# Redesigning a minibinder for methylated-DNA--[protein]-cysteine S-methyltransferase

The target was methylated-DNA--[protein]-cysteine S-methyltransferase from Pseudomonadota.

Target sequence: MDQIVVKTPIGKIAVDYQDDFVMEVRQVADQVRALSKKDPFAVEIQKQLTAYFSGDLEEFNLPFLFKQGTDYQLRVWDQIRKISFGSTKTYGEIAKKIKSGPRAVGNACRRNQLLLLVPCHRVVSVAGLGGFMGDDTGKLVQRKQWLLDHEQVVDS

Starting binder: MKKKSKRYLRVYYPKGVDPREFVENLVKLAKEQGYDPEDVLEAVEKMDDEKKEELLKILKEIIKQ

Folding the sequences together gives this model.
């Protein structure tokens, strides 16, 4: 198992990989030291991450696997992977596709092991009608909003 | 009773990668991670990809050896 840690506009992202497969992509704390590797696959991962954040790549083209997850979680993540750059789906729309409920879809999104490769930031609430759930976890909302603004998603 | 902590393997095939190279790397990774050949077959069979049948053919060849 090898790792790179890349500084991005949304903070530092760690990517764990093995045998040319991405195994995990996650946000890490800002104090974690950036880490590069010389092997061709690590170079390709960093190249695609850089291109995505610079606006030059819309769809990641990397082999990856889900090393764990329930059958339900895998079905949710499969649907989310189909959401294109610059587009969104609601939790309800995803839930309808797999005959489930929007809260359960939200729970699966929070367990996502593959940040960006499984684009859970593209899954949103129905706009503007339920009011604002104010709390101190605004950092996650800011990162999600940054990613949507970066992809040029128009407020729906 | 079945394994209670079964690990589900789901894989994605990137464009432009040689199908045989992809399968060889997957088999190597799966062995190192403790997946058996049936877990790998299931993962490839569940792919939503136009190359699935080619990958399955290669995988079955490798497993028979």
């Amino acid at each position: 198992m090898d790792q790179i840690v890349v500084k991005t506009p949304i903070g530092k992202i760690a990517v764990d990989y093995q045998d040319d497969f991405v195994m995990e992509v996650r946000q890490v704390a800002d104090q974690v030291r950036a880490l590069s590797k010389k092997d061709p696959f690590a170079v390709e991962i960093q190249k695609q991450l850089t291109a995505y954040f610079s606006g030059d790549l819309e769809e990641f083209n990397l082999p990856f696997l889900f090393k764990q997850g329930t059958d339900y979680q895998l079905r949710v993540w499969d649907q989310i992977r189909k959401i294109s750059f610059g587009s969104t789906k609601t939790y309800g729309e995803i839930a309808k596709k797999i005959k489930s409920g929007p809260r359960a879809v939200g729970n699966a999104c929070r367990r996502n092991q593959l940040l960006l490769l499984v684009p859970c930031h593209r899954v949103v609430s129905v706009a503007g009608l339920g009011g604002f759930m104010g709390d101190d976890t605004g950092k996650l909302v800011q990162r999600k909003q940054w990613l949507l603004d970066h992809e040029q998603v128009v407020d729906s | 009773m079945k394994k209670k902590s079964k690990r589900y393997l789901r894989v994605y095939y990137p464009k432009g990668v040689d199908p045989r190279e992809f399968v060889e790397n997957l088999v190597k990774l799966a062995k190192e991670q403790g997946y058996d050949p049936e877990d790998v077959l299931e993962a490839v069979e569940k792919m939503d990809d136009e190359k699935k049948e080619e990958l399955l053919k290669i995988l079955k060849e490798i497993i028979k050896q």

All structures and binding outcomes described here were computed, not measured.

## Design 1: L29V

L29V was predicted to be neutral for binding. On the binder's first helix, leucine lay against target Q18, D19, F21, M23 and L65, and valine reached the same residues. This partly hydrophobic patch apparently accepted either aliphatic side chain. The starting sequence remained the working design.

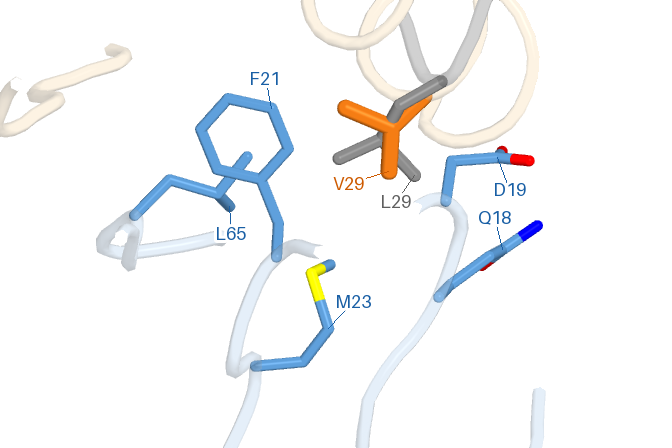
L29V, with the old side chain gray, the new one orange, and target Q18, D19, F21, M23 and L65 blue. These views use one predicted model apiece and draw its polar contacts as dashes; the description keeps to bonds found in a majority of the models.

## Design 2: R10H and P14Y

With R10H and P14Y, predicted binding went down. Both sat in the binder's N-terminal loop, where R10 had formed a salt bridge with target D78 and P14 had rested on target N61, L62 and P63. The variant could not be placed reliably and was dropped. Losing the positive charge or the compact proline ring could have been responsible.

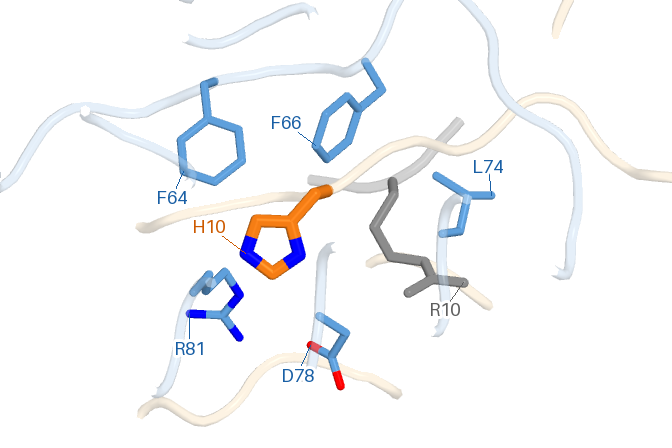
R10H beside target F64, F66, L74, D78 and R81.

## Design 3: E21R, L29V and E32K

Introducing E21R, L29V and E32K improved predicted binding. The first-helix glutamates had faced like charges, E21 near target D20 and E32 near target D19. Now R21 grazed D20 and K32 formed a salt bridge with D19, while binder K28 lost its own. Since L29V alone had been neutral, relief of repulsion was the likely explanation. This became the working design.

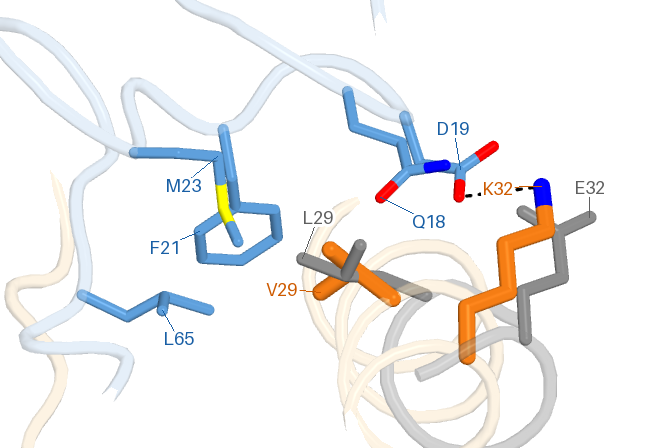
L29V and E32K with target Q18, D19, F21, M23 and L65.

## Design 4: R10L and V29W

R10L with V29W sharply lowered predicted affinity. Leucine kept the backbone hydrogen bond to target F66 but could not pair with the charge of target D78. Tryptophan lost valine's contact with target F21, and nearby binder K32 and Q33 lost interactions with target Q18, perhaps because the ring was too bulky. Neither replacement was kept.

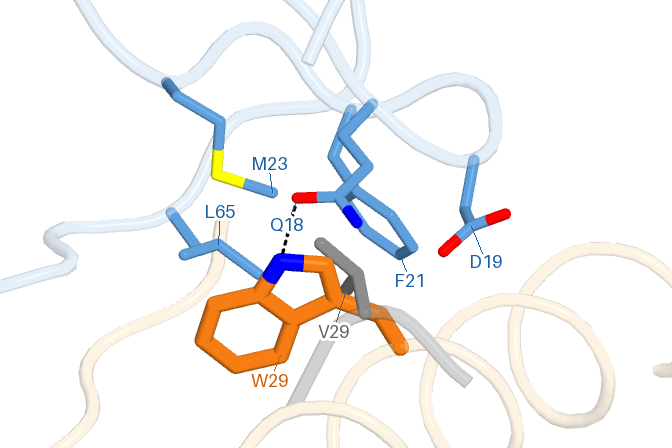
V29W among target Q18, D19, F21, M23 and L65.

## Design 5: K15Y

The K15Y variant was predicted to bind about as well as the working design. This loop position hydrogen-bonded to target N61 through its backbone, which either residue could do. Tyrosine added some packing on N61 without evident benefit, and lysine stayed.

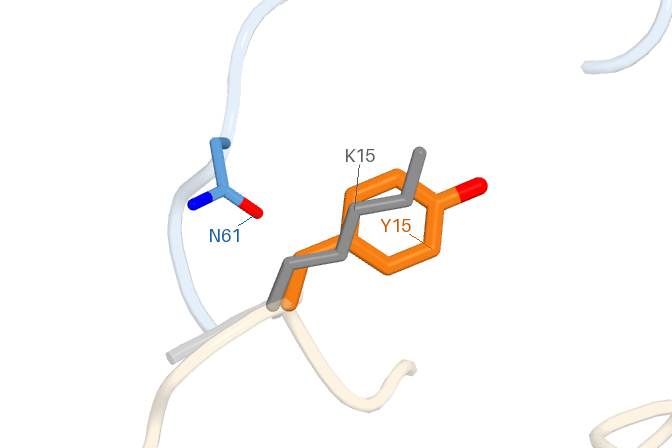
K15Y next to target N61.

## Design 6: R10K, N25H and L26Y

Together, R10K, N25H and L26Y were predicted to be strongly detrimental, and were discarded. On the first helix, N25 had touched target D19 and F21, and L26 also lay on F21. Lysine preserved the loop's positive charge, so crowding of F21 by the new rings was plausible, but the pose was too uncertain to tell.

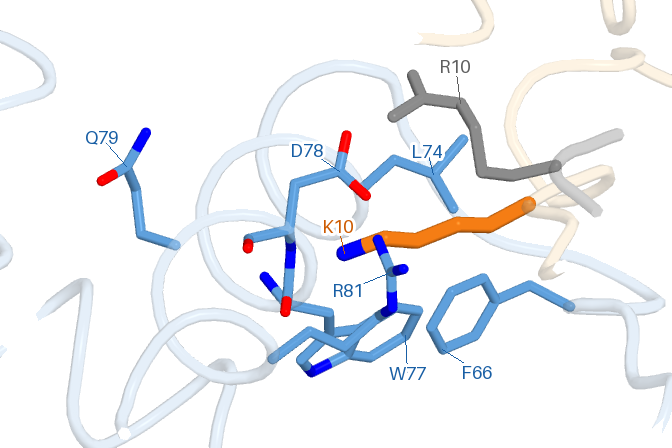
R10K, with the variant laid onto the earlier design's pose, near target F66, L74, W77, D78, Q79 and R81.

## Design 7: P14I and K32M

With P14I and K32M, predicted binding fell steeply. Isoleucine still met target N61, L62 and P63, but binder Y12 lost its backbone hydrogen bond to target F64, suggesting that proline had braced the loop. Uncharged methionine gave up the salt bridge to target D19. Either loss could have mattered, and both replacements were dropped.

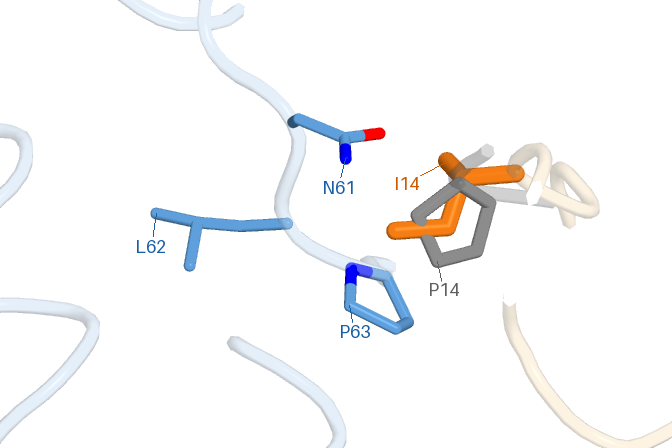
P14I against target N61, L62 and P63.

## Design 8: N25Y and Y35E

Introducing N25Y and Y35E brought a large decline in predicted binding. One put a bulky ring where asparagine had met target D19 and F21. The other removed the loop tyrosine that hydrogen-bonded to the backbone of target K67. No dependable pose emerged to separate these effects, and the working design stood.

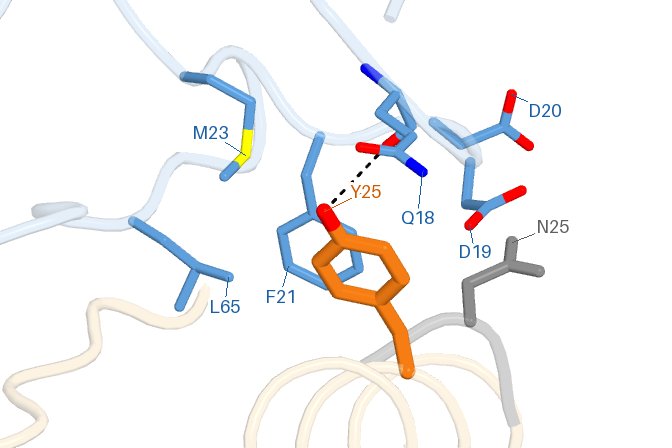
N25Y near target Q18, D19, D20, F21, M23 and L65.

## Design 9: Y12N

Y12N raised predicted affinity. Tyrosine had lain against target F64 and R81. Asparagine gave up the R81 packing, kept the main-chain pairing with F64, and added side-chain hydrogen bonds to the backbone of target L62 and F64. A short amide evidently suited this exposed backbone better than a ring did. This became the working design.

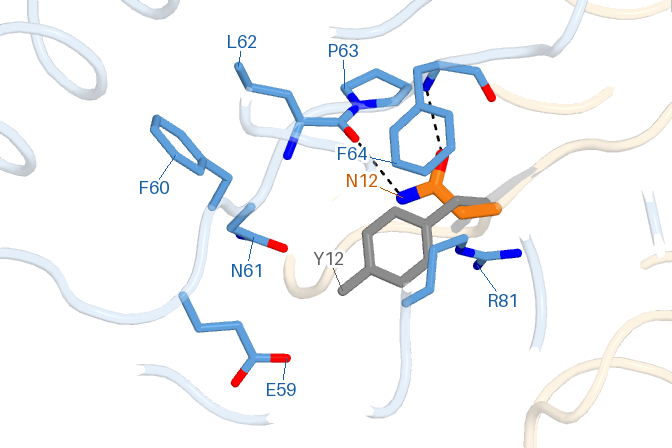
Y12N with target E59, F60, N61, L62, P63, F64 and R81.

## Design 10: F22S

The F22S variant was predicted to be a weaker binder and was set aside. The first-helix phenylalanine had packed against target F21, which serine scarcely reached. Binder N12 also lost its side-chain bond to the target F64 backbone. New hydrogen bonds, from binder N12 to target R81 and binder N25 to target D20, apparently could not make up for the missing ring.

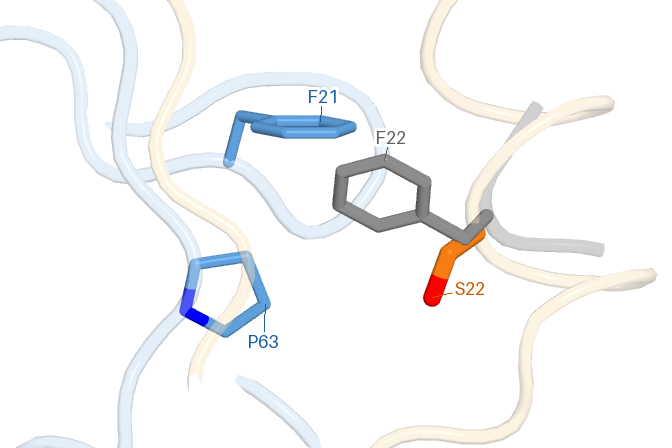
F22S beside target F21 and P63.

## Design 11: Y8I and F22Y

Y8I with F22Y was predicted to be beneficial. In the loop, isoleucine kept the packing on target D71 and L74 but lost a backbone hydrogen bond to target G69. Y22 preserved the aromatic contact with target F21. Elsewhere, binder N12 gained contact with target P63, and binder Y35 lost its bond to target K67. These exchanges did not clearly explain the gain. Both replacements entered the working design.

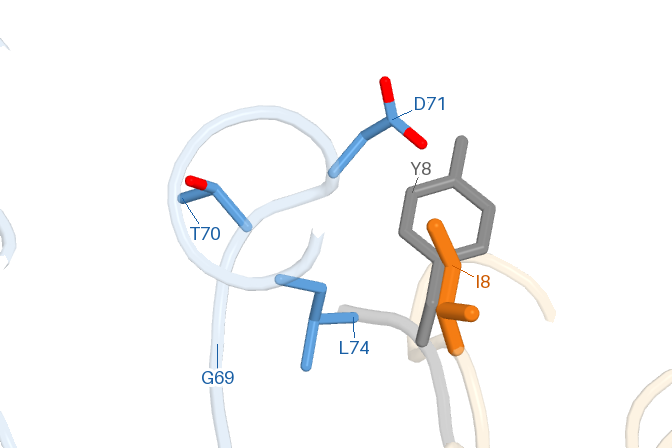
Y8I near target G69, T70, D71 and L74.

## Design 12: R10K and K32S

With R10K and K32S, predicted binding stayed about level. Lysine reproduced arginine's contacts with target F66, L74 and D78, salt bridge included. Serine lost the bridge to target D19 but hydrogen-bonded to target Q18, while binder Q33 ceased to. A positive charge at binder position 32 thus seemed dispensable. Neither replacement was carried forward.

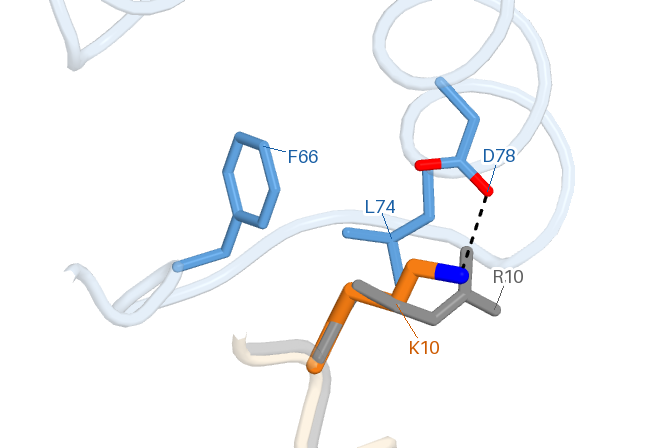
R10K with target F66, L74 and D78.

## Design 13: R7N and Y22W

Introducing R7N and Y22W gave a decline in predicted binding. The loop arginine had hydrogen-bonded to the backbone of target K67, whereas the shorter asparagine only rested against target Q68. Tryptophan still met target F21. The lost bond was the visible cost, though the larger ring may have contributed, and both were dropped.

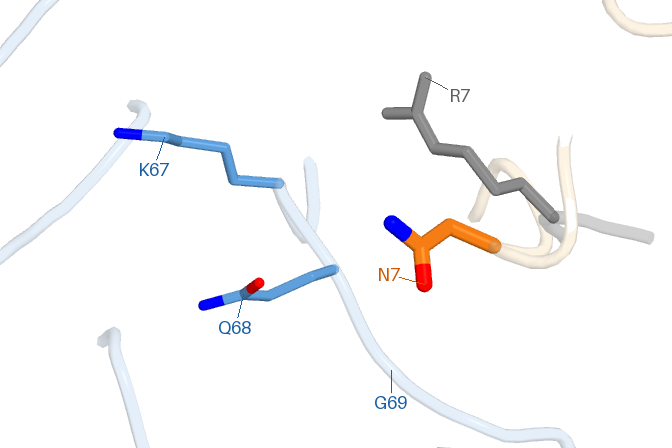
R7N beside target K67, Q68 and G69.

## Design 14: I8W, R10K and K28H

I8W, R10K and K28H greatly lowered predicted affinity and were not kept. Tryptophan spread onto target G69 and T70 and made a backbone bond to target Q68, K10 kept arginine's contacts, and H28 hydrogen-bonded to target D19. However, binder R7, V11 and N25 lost their contacts with target K67, F21 and D19, respectively. The big ring may have displaced the loop.

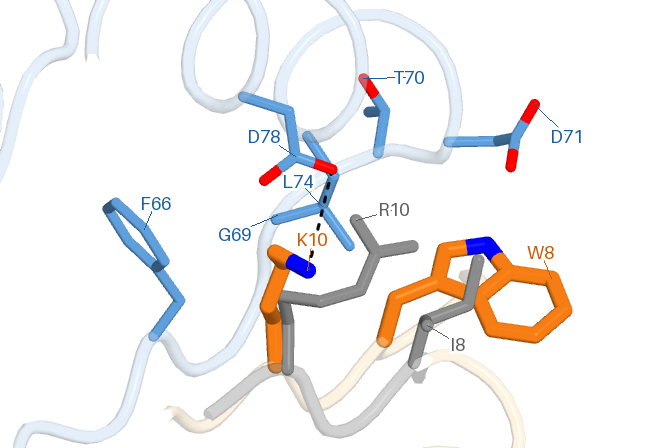
R10K and I8W with target F66, G69, T70, D71, L74 and D78.

## Design 15: K57R

The K57R variant was much like the working design in predicted binding. On the binder's third helix, neither residue made lasting contact with the target, and the charge was unchanged. Lysine was retained.

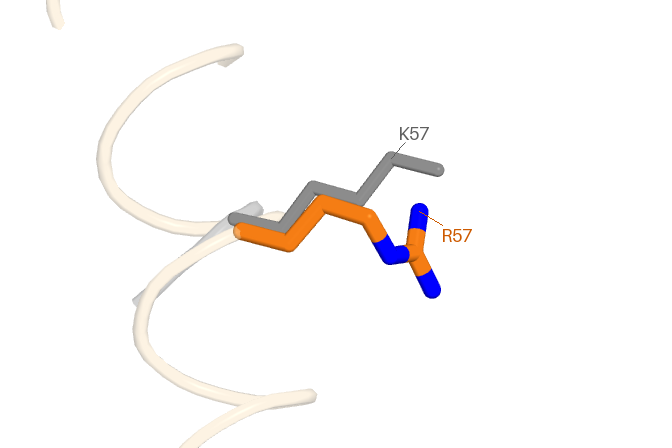
K57R, with no target residue close enough to be drawn.

## Design 16: P14T and L26K

P14T with L26K was predicted to be highly detrimental. Threonine removed the rigid ring lying on target N61, L62 and P63, while lysine put a charge where leucine had covered target F21. Both were plausible liabilities, but the binder could not be positioned with any certainty. The pair was discarded.

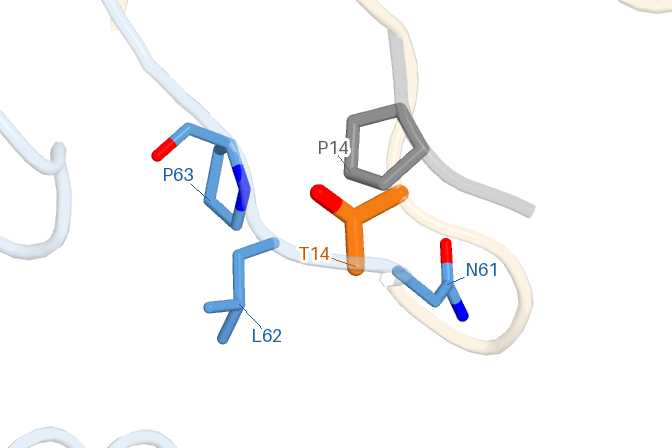
P14T near target N61, L62 and P63.

## Design 17: R10E, V11S and K15V

With R10E, V11S and K15V, predicted binding dropped sharply. Glutamate, probably repelled by target D78, held no stable contact. Serine only brushed target F21 and L65, where valine had packed, and V15 kept the backbone bond to target N61. The loop seemed to shift, with binder R7 moving from target K67 to L74 and R75. None was kept.

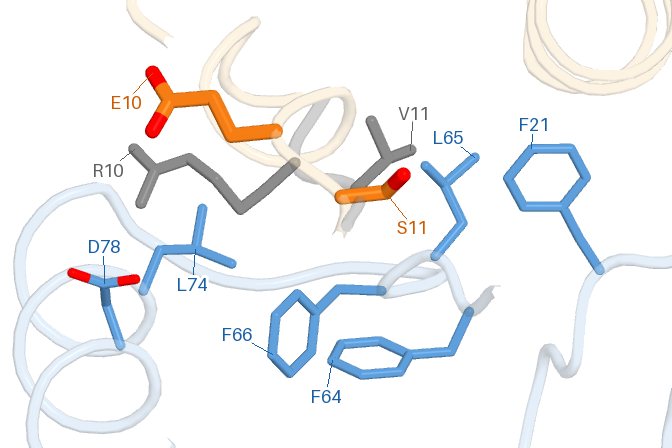
R10E and V11S with target F21, F64, L65, F66, L74 and D78.

## The final design

Design 11 was the best overall, carrying Y8I, Y12N, E21R, F22Y, L29V and E32K. It was predicted to bind far better than the start, with a confidently modelled interface in which binder R21 formed a salt bridge with target D20.

Final binder: MKKKSKRILRVNYPKGVDPRRYVENLVKVAKKQGYDPEDVLEAVEKMDDEKKEELLKILKEIIKQ

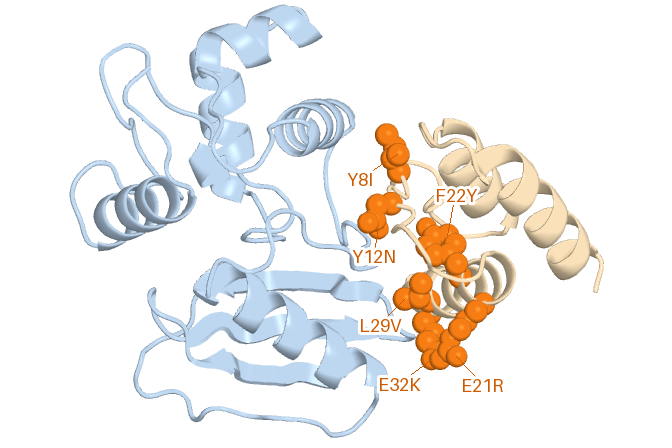
The whole final complex, with the target pale blue, the binder pale orange and side chains that differ from the start as orange spheres.

## What this target wants from a binder

The predictions favored a binder loop paired with the target backbone, through position 10 at target F66 and position 12 at target F64. Asparagine at 12 added side-chain bonds to that backbone. Position 10 did best with a long cation, arginine or lysine, facing target D78. R7, I8, V11 and P14 supported the loop. Every design that replaced P14 fared worse, although none changed it alone.

On the first helix, the predictions favored hydrophobic cover around target F21: phenylalanine or tyrosine at binder position 22, leucine at 26, and valine or leucine at 29. Near target D19 and D20, they favored replacing the glutamates at binder positions 21 and 32, with arginine serving at 21 and lysine or serine at 32.

They argued against acids facing the target's aspartates and against small polar or charged residues on its hydrophobic patch. Added bulk at binder positions 8, 25, 26 and 29, and tryptophan at 22, also accompanied weaker predicted binding, though always alongside other replacements.